Nanobody mutations against a bacterial polymerase nucleotidyl transferase domain-containing protein

Target sequence: MQTKQKKIYDNEKIRFFTEEIKERLGTNLKQLILFGSHARGDFNEDSDYDFAVILNKKNAKSVNDIRETEVDFLNRFDELTASLIYDEKEWKQRLRLPIGINIEREGVRL

Starting nanobody, numbered sequentially along the chain: EVQLVESGGGVVQPGGSLRLSCVASRITVSGRWMAWYRQTPGNQRDWLATINRDDDTFYADSVKGRFTVSRDNAKNTVYLQMNSLRPEDTALYYCRDLNKKYWGQGTLVTVSS

In silico complex, binder last:
């Protein structure tokens, strides 16, 4: 856990996405979680960066800000992202499903 | 191998319009991240527009409001509609599959004053 989380924080691409998301969303951002192959460490050249973004209020502006960050990430690093966007109520429901269970088990909070 | 073939380039007057096409083979464009770029001699390829897997579209500030990216899944084709063209839009235009990171060979657009 410590070594894995430090390795994730040292990744320039993950740090960029994290900083941009925090900047754009401010206090509306409740959690940002890296999951999938980049969180597990079994990624390859074609692997997307998978994020779960949990918001206080899910609205058109916040969704657009996340999508713009995905485009900025792509333009800067030539890497794709897949952001799952939830408000807190939706996230609570997803925690009872396989996707939410897997994110909680393997994910790295950023 | 994935092939992307751009077409529709040509010579046009300022204020004119062109529609570029990018026909894909060996992949389907449906559900893929696809983008358009352009390049002038001696410069890096500049990003212009992206269409993501959900058909959301995004544009560079320099072309926002003038260019529109779209796709026709039945024809396995991505389009760039270019309106209100300016001399500074003169460039070689490329289509790109962002999932596999493949480039087309480009189509030349010349906006002559």
């Amino acid at each position: 856990m410590q070594t894995k989380q430090k390795k994730i924080y040292d990744n320039e691409k993950i740090r960029f996405f994290t900083e941009e998301i925090k900047e754009r969303l401010g206090t509306n951002l409740k959690q940002l979680i890296l999951f999938g192959s980049h969180a597990r460490g079994d990624f390859n050249e074609d692997s997307d960066y998978d994020f779960a973004v949990i918001l206080n209020k899910k609205n058109a502006k916040s969704v657009n800000d996340i999508r713009e960050t995905e485009v900025d990430f792509l333009n800067r690093f030539d890497e794709l992202t897949a952001s799952l966007i939830y408000d807190e109520k939706e996230w609570k429901q997803r925690l009872r499903l396989p996707i939410g269970i897997n994110i909680e088990r393997e994910g790295v909070r950023l | 191998e994935v092939q992307l073939v751009e077409s529709g380039g040509g010579v046009v007057q300022p204020g004119g319009s062109l529609r570029l096409s990018c026909v894909a083979s060996r992949i389907t464009v449906s559900g893929r991240w696809m983008a358009w770029y352009r390049q002038t001699p001696g410069n890096q390829r500049d990003w212009l527009a992206t269409i993501n897997r959900d058909d959301d579209t995004f544009y560079a500030d320099s072309v926002k409001g003038r260019f529109t990216v779209s796709r026709d899944n039945a024809k396995n084709t991505v389009y760039l509609q270019m309106n209100s063209l300016r001399p500074e839009d003169t460039a070689l235009y490329y289509c790109r599959d962002l999932n596999k990171k493949y480039w087309g060979q480009g189509t030349l657009v010349t906006v002559s004053s």

All structures here are modeled, so read every effect on binding as a prediction, not a measurement.

1. The starting nanobody is the first incumbent, or best design so far. In its CDR3, Leu98 rests on target Leu74, and Lys101 lies against target Asp78, hydrogen-bonding to its backbone. Tell me if L98T with K101S compromises binding. Yes, predicted binding is severely compromised. The mutant cannot be placed reliably on the target, perhaps because both short, polar side chains fall short of their partners.

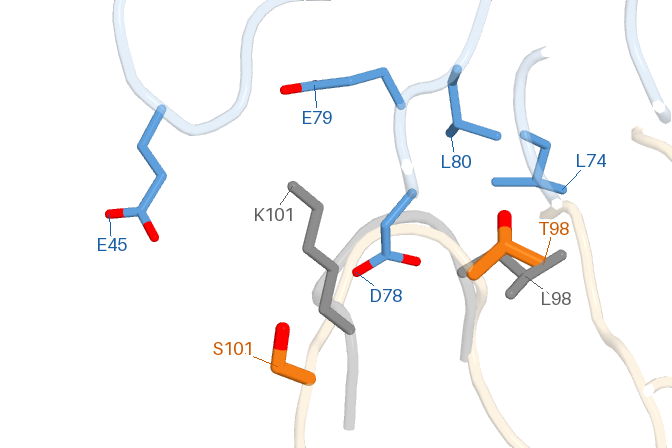
L98T and K101S overlaid on the incumbent's pose near target Leu74 and Asp78, with old side chains gray, new ones orange and target residues blue. Dashes in these pictures mark polar contacts in a single prediction; the description keeps to bonds found in a majority of the models.

2. Phe58 in CDR2 covers target Arg67, Glu68 and Val71, while Leu98 meets target Leu74. Does F58A with L98K weaken binding? Yes, the prediction is far weaker. No dependable binding mode emerges. Alanine gives up a broad nonpolar surface and lysine brings charge to a greasy contact, so either could be responsible.

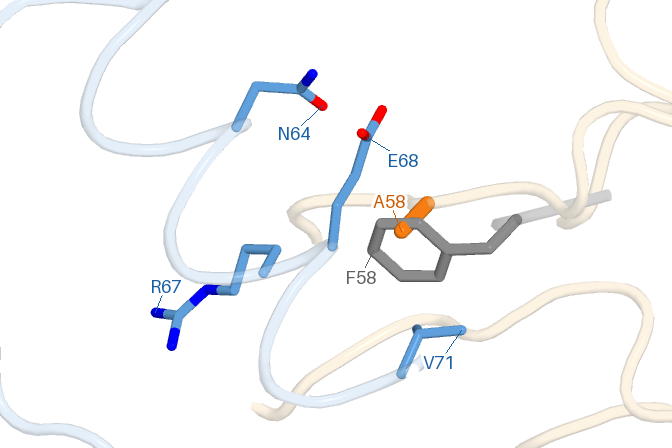
F58A beside target Arg67, Glu68 and Val71.

3. Leu98 contacts target Leu74, and its CDR3 neighbor Lys100 only grazes target Asp46. Does binding survive L98A with K100L intact? No, it is predicted to weaken greatly. The mutant's position is uncertain, but it plausibly loses both hydrophobic contact and a positive charge near an acidic loop.

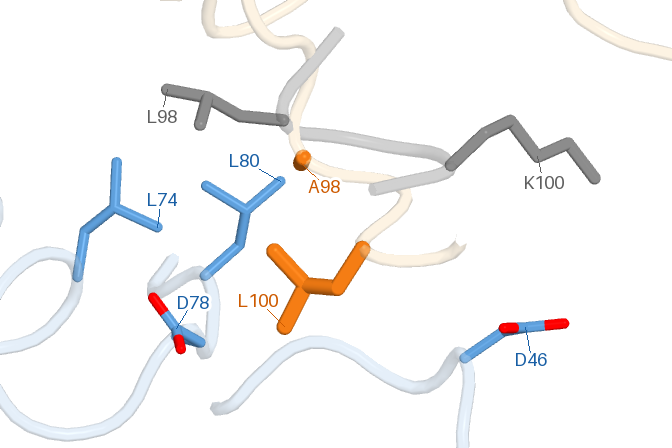
L98A and K100L near target Asp46, Leu74 and Leu80.

4. Trp33 in CDR1 lies against target Leu74 and Leu80, and Arg96 in CDR3 forms a salt bridge with target Asp78. Is the W33N, R96K mutant worth pursuing for binding? No, it is expected to bind far worse. There is no trustworthy complex to inspect. Asparagine is a poor substitute for a large ring against two leucines, and lysine, though still positive, may not reproduce arginine's geometry.

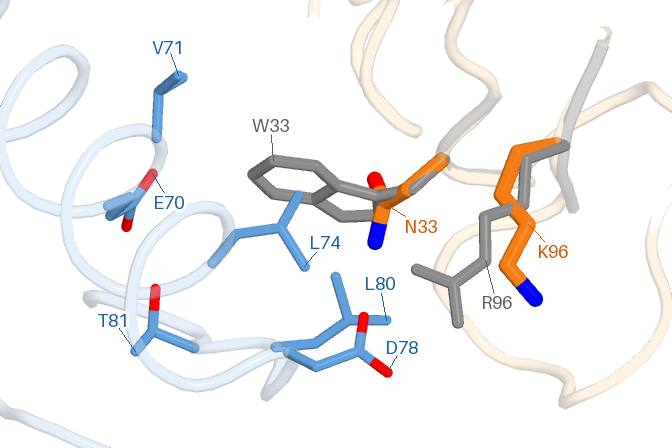
W33N and R96K overlaid on the incumbent's pose near target Leu74, Asp78 and Leu80.

5. Arg53 in CDR2 brushes target Thr81 and Ala82, and Asn99 in CDR3 sits against target Leu80. True or false: relative to the incumbent, R53H with N99G would favor binding. False; the pair is predicted to disfavor it. The binding mode is unresolved. Glycine leaves no side chain for Leu80 and may loosen the loop, while histidine gives up most of arginine's charge.

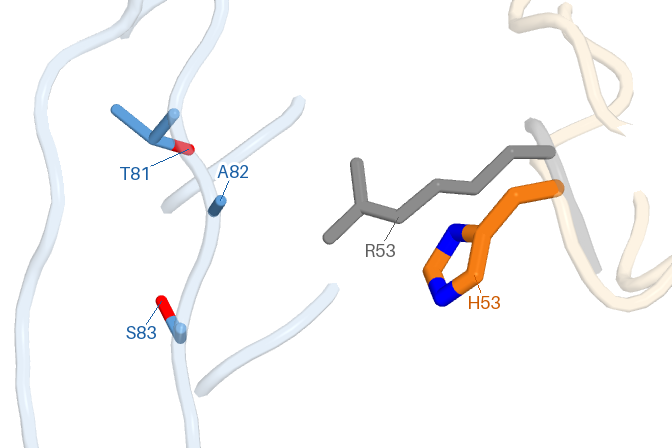
R53H beside target Thr81, Ala82 and Ser83.

6. Asn99 touches target Leu80, and Lys100 skims target Asp46. Does the N99A, K100Q mutant hold on to the target more tightly? Seemingly not; its predicted grip loosens sharply. With no reliable structure, one can only infer that a shorter residue at 99, a lost charge at 100, or both are costly.

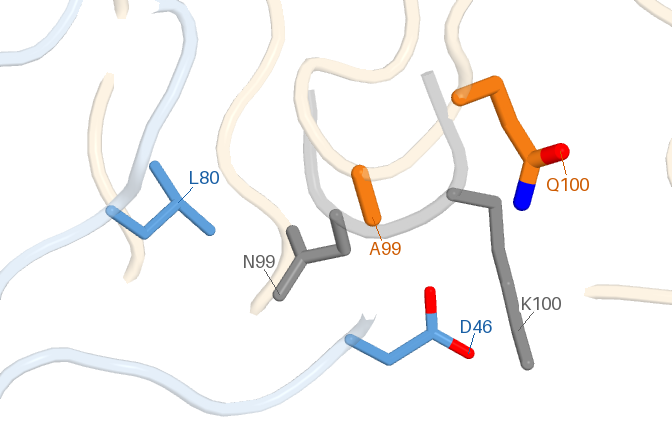
N99A and K100Q overlaid on the incumbent's pose near target Asp46 and Leu80.

7. Arg53 lightly touches target Thr81 and Ala82, while Lys101 bonds to the backbone of target Asp78. Tell me if R53W with K101L compromises binding. Yes, badly, according to the prediction. The mutant finds no convincing placement. It sheds two positive charges facing an acidic surface, and leucine's side chain cannot donate a hydrogen bond.

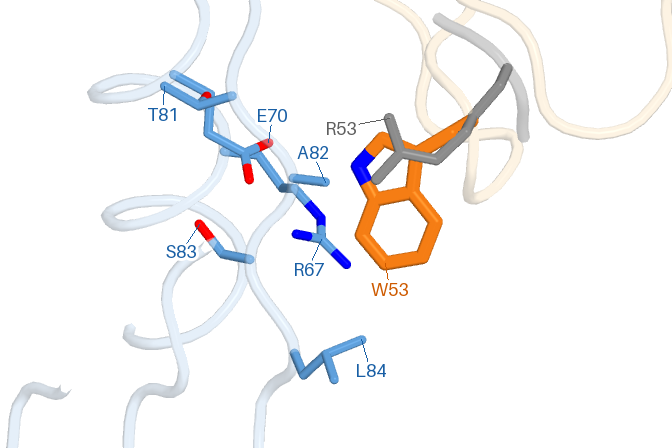
R53W near target Arg67, Glu70, Thr81 and Ala82.

8. Trp33 covers target Leu74 and Leu80, and Arg53 just reaches target Thr81 and Ala82. Does W33M with R53W weaken binding? Yes, computed binding falls steeply. The new contacts cannot be read with confidence. Methionine is nonpolar but lacks the broad, rigid ring, and tryptophan may be too bulky at 53.

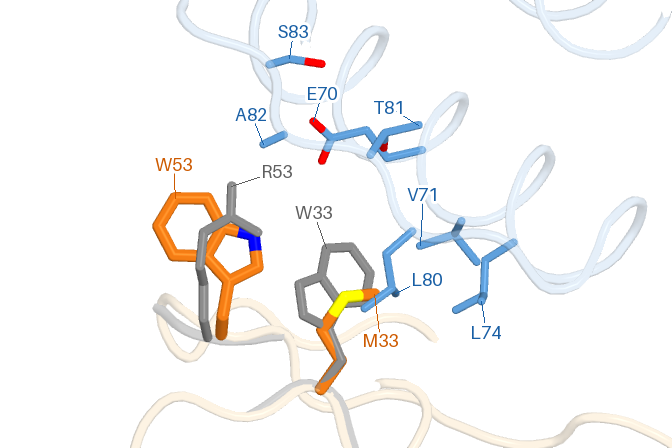
W33M and R53W overlaid on the incumbent's pose near target Leu74, Leu80 and Thr81.

9. Asp54 in CDR2 has no steady partner on the target, and Asn99 leans on target Leu80. Does binding survive D54E with N99Q intact? Yes, and it is predicted to improve, making this mutant the incumbent. Glu54 forms a salt bridge with target Arg67, Gln99 keeps the Leu80 contact, and Trp33 now also reaches target Val71. Each mutation adds one methylene while preserving the chemistry. That extra reach probably allows the salt bridge, though the two mutations' contributions cannot be separated.

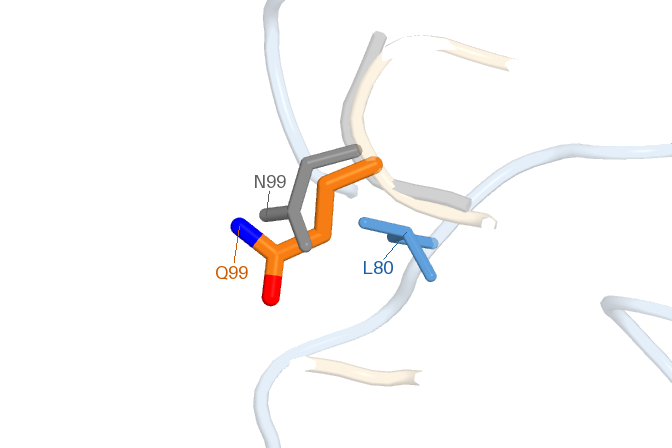
N99Q beside target Leu80.

10. With Glu54 and Gln99 carried forward, Leu98 still meets target Leu74, and Lys101 the backbone of target Asp78. Is the L98A, K101N mutant worth pursuing for binding? No, it is predicted to bind much worse. Its placement is unreliable. Asparagine can donate hydrogen bonds but lacks lysine's length and charge, and alanine offers Leu74 little surface.

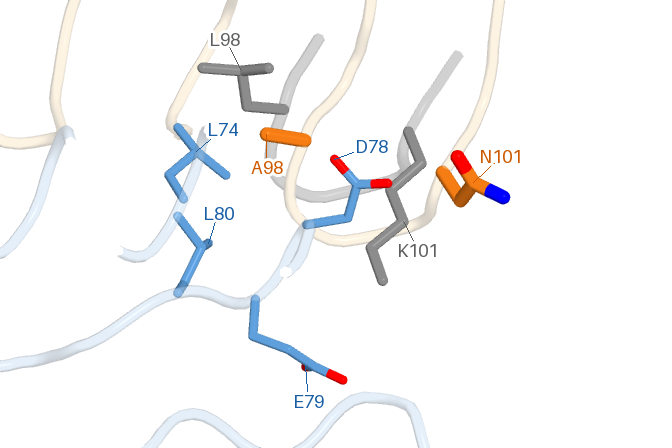
L98A and K101N near target Leu74, Asp78 and Glu79.

11. Phe58 spans target Arg67, Glu68 and Val71, and Lys101 engages target Asp78. True or false: F58L with K101N would favor binding over the incumbent. False; it is expected to disfavor binding strongly. No clear complex emerges. Leucine keeps position 58 hydrophobic, so suspicion leans toward K101N, which this mutant shares with the previous one.

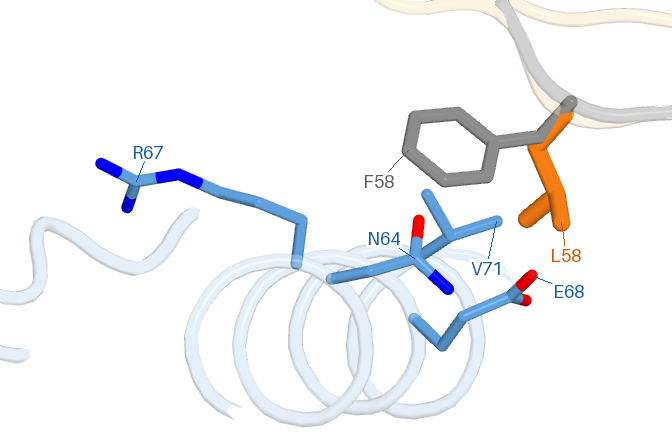
F58L overlaid on the incumbent's pose near target Arg67, Glu68 and Val71.

12. Phe58 lies across target Arg67, Glu68 and Val71, and Leu98 against target Leu74. Does the F58L, L98A mutant hold on more tightly? Seemingly not; its modeled grip loosens. Leu58 keeps Glu68 and Val71 but loses Arg67, and Ala98 still touches Leu74. Elsewhere, the nanobody's Tyr37 gains a hydrogen bond to target Asn75, and its Asp56 a salt bridge to target Arg67. These apparently fail to offset the smaller nonpolar side chains.

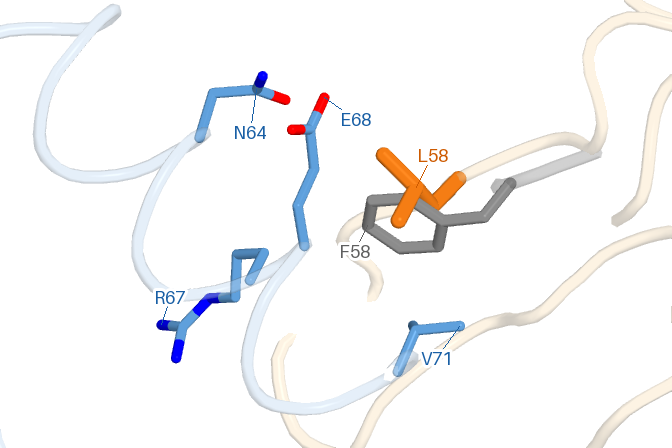
F58L beside target Arg67, Glu68 and Val71.

13. Asp56 in CDR2 makes only glancing contact with target Arg67, and Leu98 rests on target Leu74. Tell me if D56Y with L98A compromises binding. Yes, predicted binding is compromised. Tyr56 settles against Arg67, and Ala98 remains next to Leu74. L98A is common to this loss and the last, suggesting that a methyl group can touch Leu74 without burying enough of it.

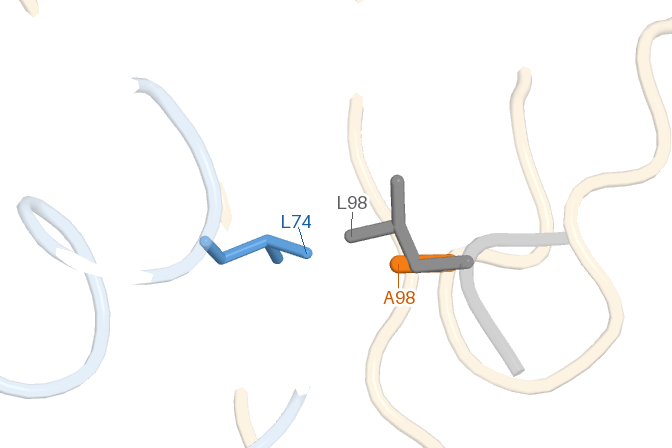
L98A beside target Leu74.

14. Asp56 grazes target Arg67, while Lys101 hydrogen-bonds to the backbone of target Asp78. Does D56Y with K101N weaken binding? Yes, the predicted loss is large. The mutant has no dependable placement. Mutants 12 and 13 do keep a defined position, whereas any pairing of their mutations with K101N loses it, which points to Lys101 as an anchor.

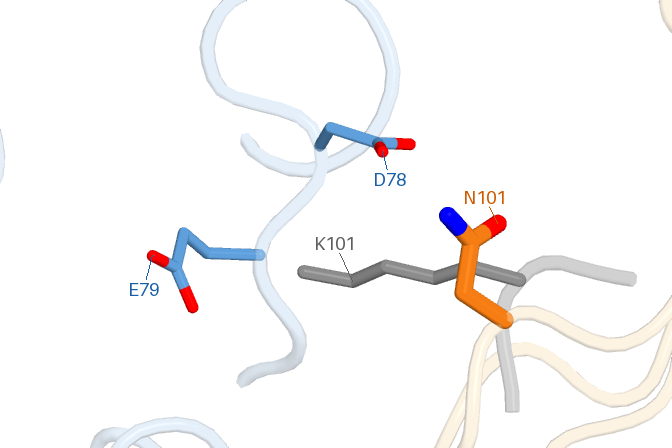
K101N beside target Asp78 and Glu79.

15. Asp56 sits at the fringe of target Arg67, and Phe58 covers target Arg67, Glu68 and Val71. Does binding survive D56Y with F58L intact? Yes, and the prediction improves, so this mutant becomes the incumbent. Tyr56 lies against target Asn64 and Arg67 and hydrogen-bonds to Asn64, while Leu58 keeps all three of phenylalanine's partners. Leu98 adds target Leu80, although Trp33 loses target Val71 and Leu74. Tyrosine's ring and hydroxyl plausibly extend the hold along the helix. Both mutations appear in earlier losses, which strengthens the case against their partners there, L98A and K101N.

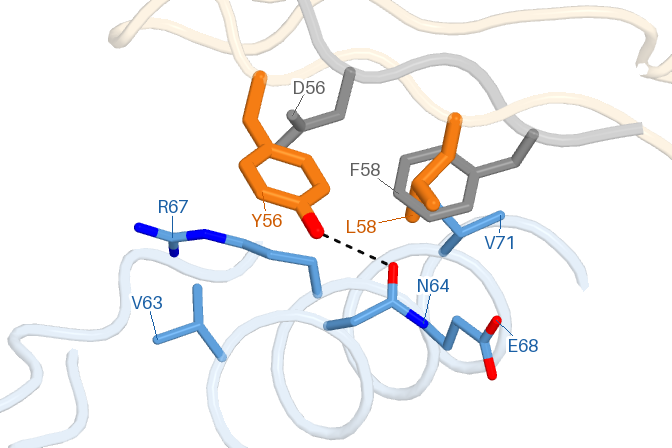
D56Y and F58L beside target Asn64, Arg67, Glu68 and Val71.

16. In this incumbent, Arg53 forms a salt bridge with target Asp48, and Tyr56 contacts target Arg67 and hydrogen-bonds to target Asn64. Is the R53E, Y56F mutant worth pursuing for binding? No, it is expected to bind far worse. Its binding mode is uncertain. Glutamate would likely repel Asp48, and phenylalanine lacks the hydroxyl for bonding to Asn64, so both may contribute.

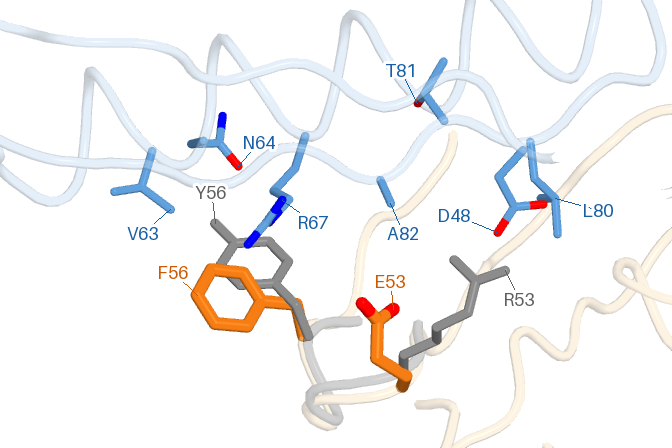
R53E and Y56F near target Asp48, Asn64 and Arg67.

17. Trp33 now rests on target Glu70 and Leu80, and Leu58 on target Arg67, Glu68 and Val71. True or false: W33G with L58H would favor binding over the incumbent. False; it is predicted to disfavor binding heavily. No credible placement is found. Removing tryptophan's side chain probably leaves a cavity, and polar histidine may suit Val71 less well than leucine.

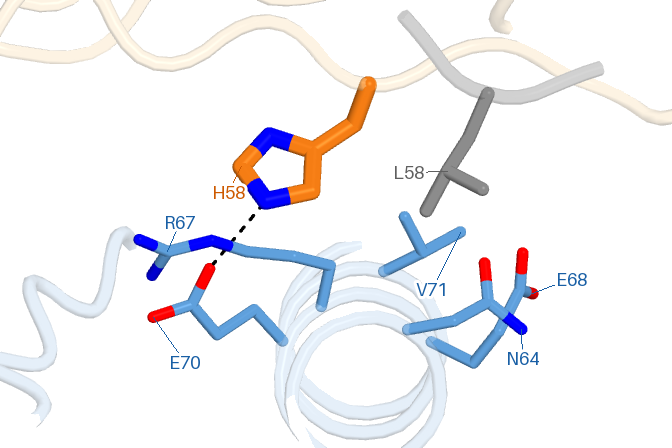
L58H beside target Arg67, Glu68 and Val71.

The best design is mutant 15, carrying D54E, D56Y, F58L and N99Q. It is predicted to bind far better than the starting nanobody, with moderate confidence in its modeled interface.

Final sequence: EVQLVESGGGVVQPGGSLRLSCVASRITVSGRWMAWYRQTPGNQRDWLATINREDYTLYADSVKGRFTVSRDNAKNTVYLQMNSLRPEDTALYYCRDLQKKYWGQGTLVTVSS

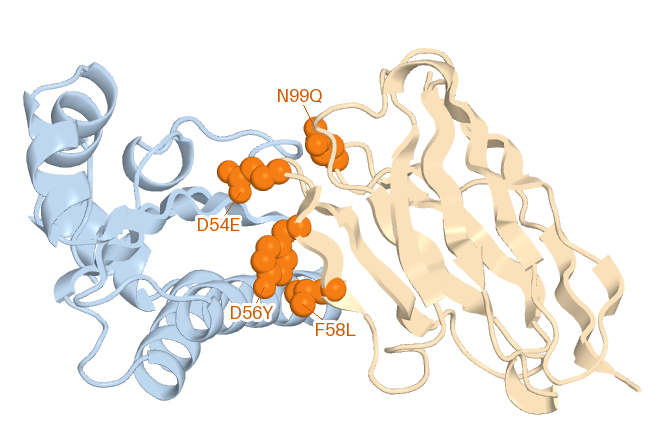
The final complex, with the target pale blue, the nanobody pale orange and side chains that differ from the start as orange spheres.

For this target, the predictions favor a nonpolar center bordered by matched charges, though paired mutations make each position's role an inference. The center takes substantial hydrophobic side chains from the binder: Trp33 against target Glu70 and Leu80, framework Trp47 against Val71 and Asn75, leucine or phenylalanine at 58 against Arg67, Glu68 and Val71, and Leu98 against Leu74 and Leu80. Binder Gln99 also covers Leu80.

The target's acidic loops call for long, positive side chains. Binder Arg53 pairs with target Asp48, Arg96 with Asp78, and Lys100 with Asp46, while Lys101 pairs with Glu79 and bonds to the Asp78 backbone. On the target's helix, Arg67 suits an acid with the reach of binder Glu54, and binder Tyr56 supplies both a ring for Arg67 and a hydrogen bond for Asn64.

The predictions argue most clearly against replacing the binder's Lys101 or shrinking its Leu98. They also discourage a smaller residue at 33, alanine or histidine at 58, glycine or alanine at 99, and removing the positive charge at 53 or 100.